# Side-chain swaps in a minibinder against a bacterial acyltransferase

The target was a phospholipid/glycerol acyltransferase domain-containing protein from the bacterial candidate phyla, possibly just one domain of it.

Target sequence: MKLRYRIAARVINFIWRLLFGFRVNNRENIPEKGGVIVASNHLTNYDPLLVGAAIWKREAFFFAKEELFIINPFYSWLLKYFNAYKVSRMGIDKEAIRHTEKLLKKGLCVIMFPEGTRSLKGVLLNAKPGVGFIAARTNVPVIPAYIHGVNFSLIAQFLRKVKPRVIFGKPIYPDMFKGKIRERADAISQEIMQSIRALSEETRISMNHG

The site combined helices and loops, with hydrophobic side chains lying among lysines and arginines. The binder was a helical minibinder of 77 residues.

Starting binder: SDELQAELRDIIKNSPALQAEHAQMMAGDPSDSQYMSFVAGMYDVGMDEGQALGYDPADIDDDLPGVADDATDYYLN

The predicted pose of the binder on its target:
């Protein structure tokens, strides 16, 4: 893991913890070595940065739409600093899929969003089969992740009216799913979303008791 | 190998099941989910038919990504 990435991940964790009460649960569920997919729900444009910082011990990679790199120079620099790689096409991008599989085969960590789009209201969307397909083809474990509260204003987070969280679930192992790759991709995607839903419910219960 | 790659390309491009699925998909406005399902179907057809021709599944798996990329360009542009 590059020193620059490690420093940035620590700084983001420290700042969000200090200012907004940011907490990360079950970080130990992420394997220390080997290709791994971290599959998270998606609330905001900075989710990959916060999930990546929450992983902490591993340099994480993610793809971002080309248009995000031209919004402003600082955001473009920030995306590149955190290992965002461009996609140039709407919808399916075979280059992004091939690049993701190459990263996973090199034993790297990749953040993906099984919903395929942001849920700006925080409601979980239906799974897209793309993450399940890559998991089935590469046979790397998938770590479900639930990101919460980051879609609320920073003032609400600062005043602790909402508590930003990232929670990692237990690994999903693609070789436990039988059948042809299309059926396995669908089953893995459904299991990922079931795991994220379970994390969402556990988070709601935990916050009600706290 | 070159021979396996050529056979896999022919299999995927000429598959009646994939051609029918492609035609149905293009008759509507395909979602990302439909595209990914179609790509996954290419891998399944290539693996099944390649094994039926007597090739080793490991060799098929090594060659499929490149062949599927070419077939994706053929089918989906």

Its third helix lay across the target's I92, I97 and F133, while acidic residues paired with the target's K94, R98, K180 and R182. Every structure and binding outcome here was computed, not measured.

## Round 1: G to F at position 41

Putting F at position 41 raised predicted affinity. The glycine, in binder helix 3, had only grazed the target's R182, whereas the ring packed against it. That added surface probably outweighed the loss of a hydrogen bond from binder S37 to R182 involving the backbone. This design became the running best.

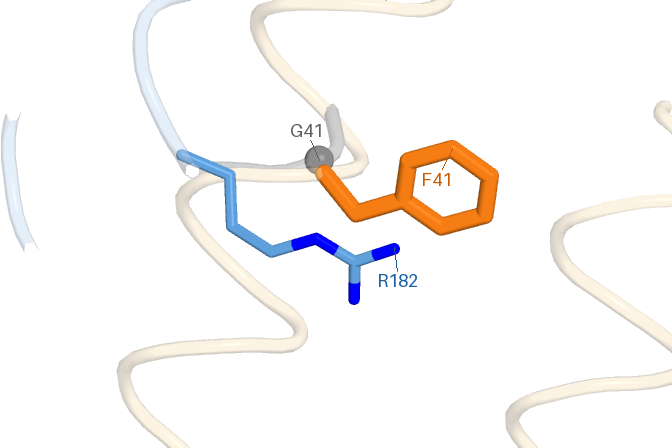
G to F at position 41 beside target R182, with the old side chain gray, the new one orange and target residues blue. In every panel, a dashed line is a polar contact in that particular model; a bond that most other predictions lack is treated as absent in the text.

## Round 2: D to E at position 32

The modelled interaction was essentially unaffected by E at position 32. Both acids formed a salt bridge from helix 3 to the target's K128, and the glutamate's extra packing on that lysine brought no clear gain. The aspartate stayed.

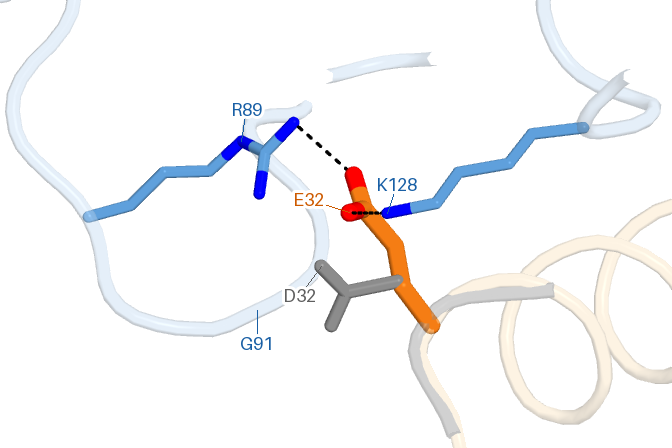
D to E at position 32, with target R89, G91 and K128.

## Round 3: E to W at position 21

When W was introduced at position 21, predicted binding weakened sharply. The glutamate had reached from helix 2 to form a salt bridge with the target's R182, which a bulky, neutral indole cannot do. The variant could not be docked with confidence and was dropped.

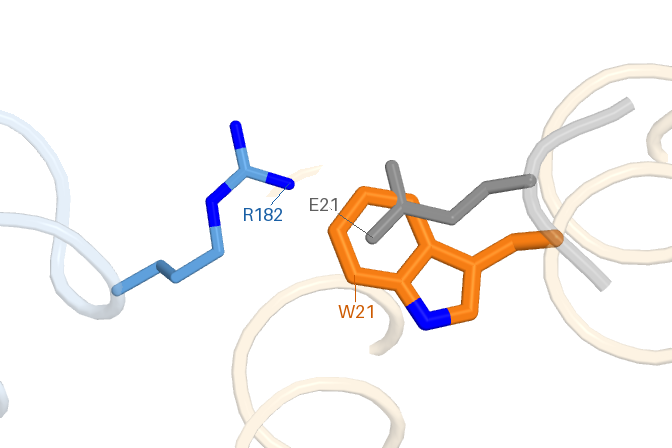
E to W at position 21, with target R182.

## Round 4: A to F at position 40

With F in place at position 40, computed binding fell. The alanine in helix 3 had sat against the target's F133 and R182, and the ring reached P129 and A185 as well. However, binder M36 lost contact with the target's I97 and G130, and binder S33 with P129, suggesting that the bulk displaced its neighbours. Alanine was retained.

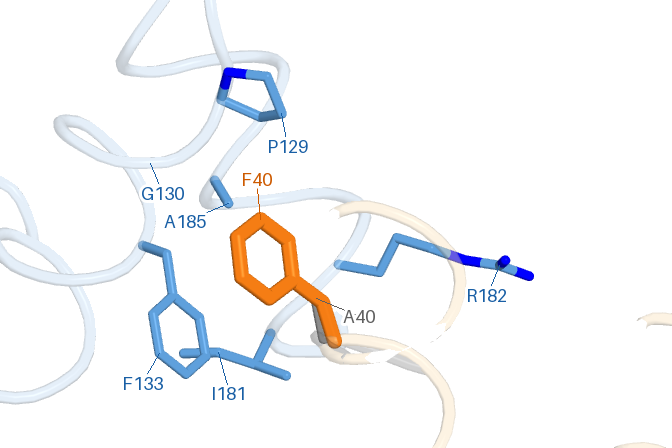
A to F at position 40, with target residues including P129, F133, R182 and A185.

## Round 5: A to D at position 40

With D at the same position, expected affinity decreased steeply. No reliable complex emerged, and the swap was discarded. Although the target's R182 was close, a carboxylate was probably costly to bury against F133, where alanine's methyl group had fitted.

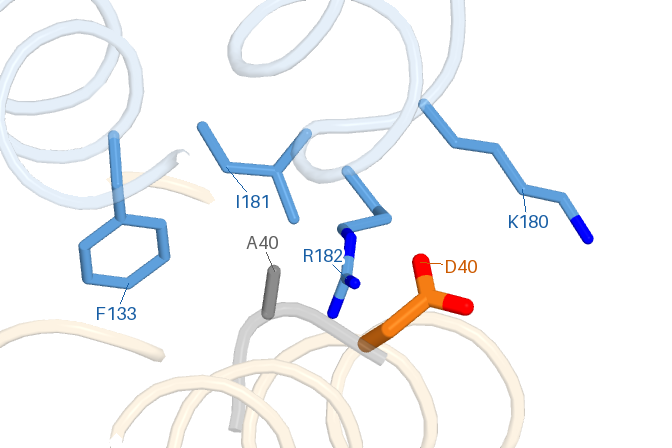
A to D at position 40, with target F133, K180, I181 and R182.

## Round 6: D to Q at position 73

For Q at position 73, the direction of predicted binding was downward. The aspartate in helix 4 had formed a salt bridge with the target's K94, which the neutral amide hardly reached. Binder D48 also stopped packing on the target's K180. The running best stood.

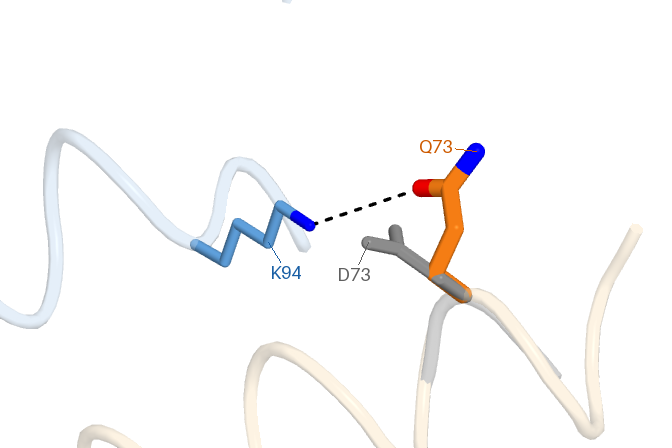
D to Q at position 73, with target K94.

## Round 7: D to S at position 61

Putting S at position 61 lowered modelled affinity. In the running best, this helix 4 aspartate made a salt bridge with the target's R137. Serine, shorter and uncharged, only brushed the arginine, and binder D48 again lost its packing on K180. The swap was not kept.

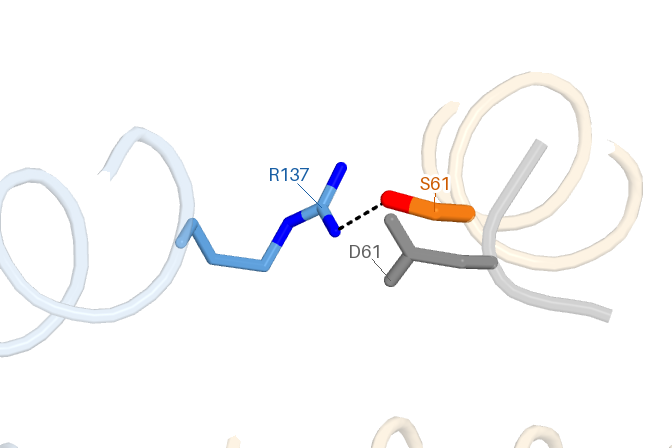
D to S at position 61, with target R137.

## Round 8: S to E at position 37

The predicted interaction suffered badly with E at position 37. The serine in helix 3 had scarcely touched the target's P129 and R182. Glutamate gained a salt bridge to R182 but came close to the target's D186, and that repulsion may have outweighed the gain. Binder D48's packing on K180 went too. Serine remained.

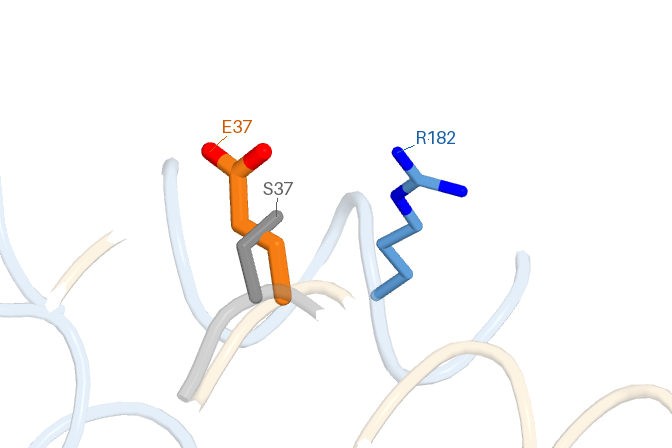
S to E at position 37, with target R182.

## Round 9: S to Y at position 33

When Y was introduced at position 33, computed binding stayed about the same. Like the serine, it packed from helix 3 on the target's P129, and it added a hydrogen bond to the target's D186. There was evidently room for a ring but little reward, so the running best was unchanged.

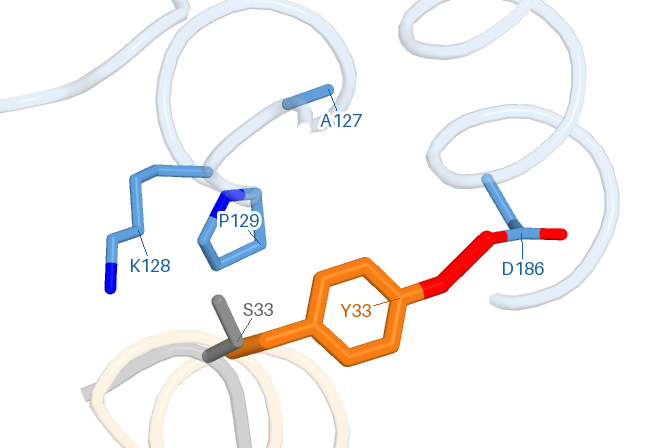
S to Y at position 33, with target A127, K128, P129 and D186.

## Round 10: E to Q at position 21

With Q in place at position 21, predicted binding fell a long way. As with tryptophan, no trustworthy binding arrangement was found. Glutamine is nearly the shape of glutamate, so the common cause was probably loss of the charge paired with the target's R182. Glutamate was kept.

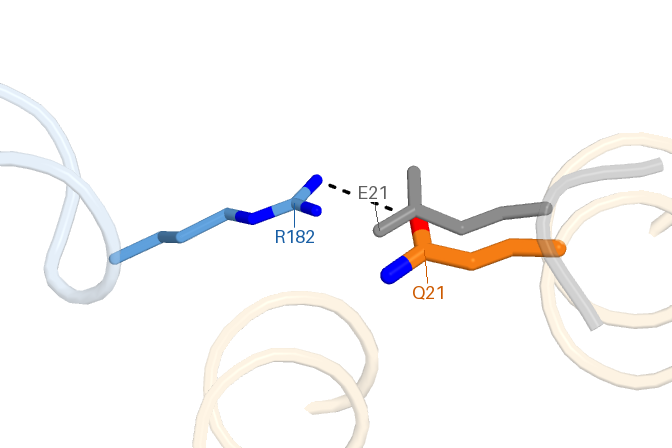
E to Q at position 21, with target R182.

## Round 11: D to Y at position 48

With Y at position 48, expected affinity decreased. The helix 3 aspartate had both packed on the target's K180 and formed a salt bridge with it, and tyrosine preserved only the packing. A new contact between binder T72 and the target's I92 apparently did not compensate. The swap was set aside.

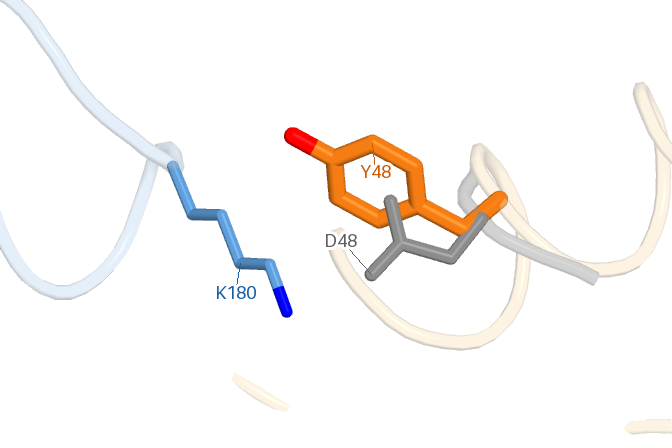
D to Y at position 48, with target K180.

## Round 12: V to A at position 39

For A at position 39, modelled binding went sharply downward. The valine in helix 3 had made only glancing contact with the target's I92 and F133, yet the variant could not be placed confidently. Those contacts do not explain so large a drop; perhaps valine supported the binder's own fold. It stayed.

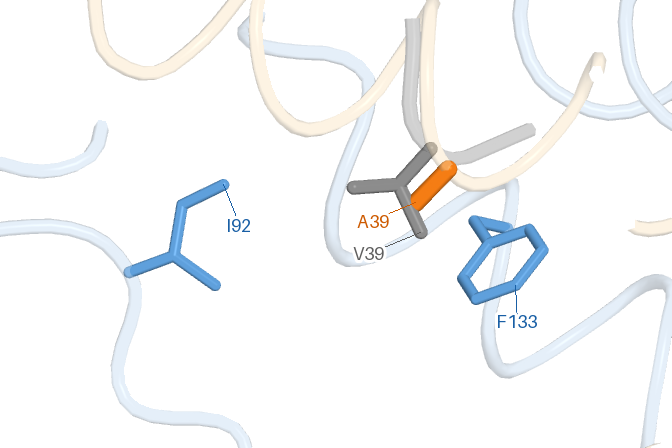
V to A at position 39, with target I92 and F133.

## Round 13: D to L at position 73

Putting L at position 73 reduced predicted affinity. Leucine, like glutamine earlier, gave up the salt bridge and made little contact with the target's K94. Since polar and hydrophobic replacements both fell short, the charge seemed to matter, and aspartate was retained.

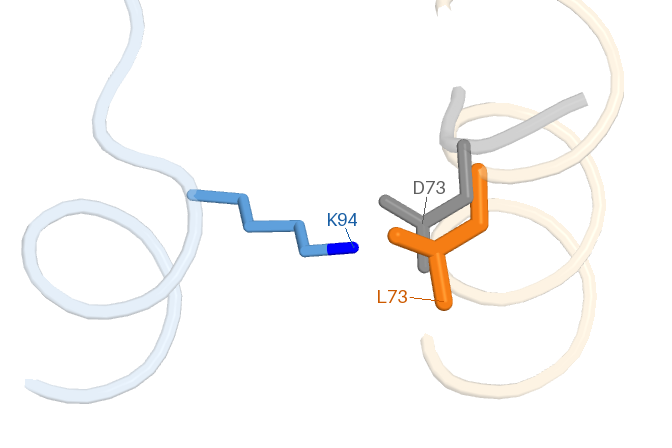
D to L at position 73, with target K94.

## Round 14: D to N at position 61

The computed interaction was largely unaffected by N at position 61. A hydrogen bond to the target's R137 replaced the salt bridge. Taken with the serine result, this suggested that reaching the arginine with a polar group mattered more than charge. The running best kept its aspartate.

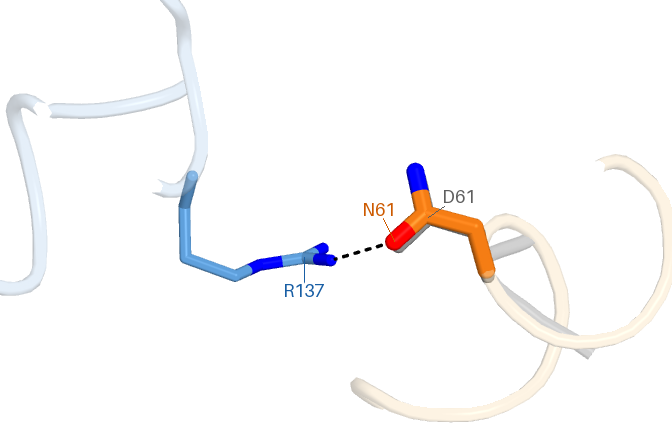
D to N at position 61, with target R137.

## Round 15: D to E at position 44

When E was introduced at position 44, predicted binding weakened. From helix 3, the aspartate had packed on the target's K180 and I181 and hydrogen-bonded to the backbone of I181 and R182. Glutamate kept only the K180 packing, probably because its extra methylene put the carboxylate out of register. The swap was dropped.

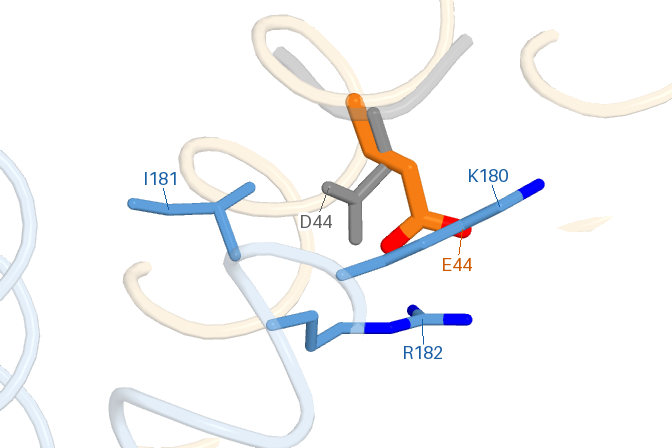
D to E at position 44, with target K180, I181 and R182.

## Round 16: Y to K at position 35

With K in place at position 35, modelled binding rose greatly. The tyrosine in helix 3 had rested on the target's I92, whereas lysine packed on L124, presumably through its aliphatic stem. Binder D32 and M36 also gained contact with L124, and binder D61 added a backbone-mediated hydrogen bond with R137.

Binder S33 and D48 lost their packing on the target's P129 and K180 respectively, and binder D69 lost a backbone-mediated hydrogen bond with K94. Such scattered changes suggested that the binder had settled into a better fit. This became the running best.

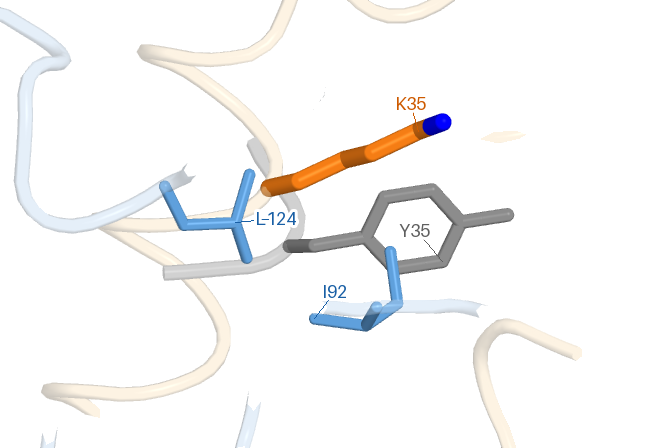
Y to K at position 35, with target I92 and L124.

## The final design

The best design overall carried G to F at position 41 and Y to K at position 35. It had a confidently modelled interface and was predicted to bind far better than the start.

Final binder: SDELQAELRDIIKNSPALQAEHAQMMAGDPSDSQKMSFVAFMYDVGMDEGQALGYDPADIDDDLPGVADDATDYYLN

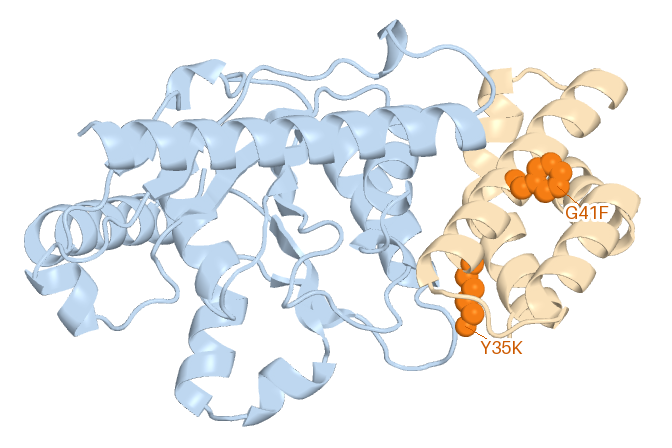
The whole final complex, with the target pale blue, the binder pale orange and side chains that differ from the start as orange spheres.

## What this target wants from a binder

The predictions favored a close-packed helix 3. Binder M36 covered the target's I97, L124, P129, G130 and F133, while Y43 lay on F133 and R137, although neither binder residue was varied. Position 40 suited a small nonpolar side chain, 41 an aromatic ring against R182, 39 valine over alanine, and 35 lysine against L124.

Around that core, the models favored acids facing the target's basic residues: glutamate at 21 for R182, and aspartate at 48 for K180 and at 73 for K94. Position 44 preferred aspartate's short reach to the target backbone. Position 61 accepted aspartate or asparagine against R137, and 32 and 33 tolerated the swaps tried.

The predictions argued against removing the charge at 21, 48 or 73, shortening 39 or 61, lengthening 44, placing bulk or charge at 40, and bringing an acid at 37 near the target's D186.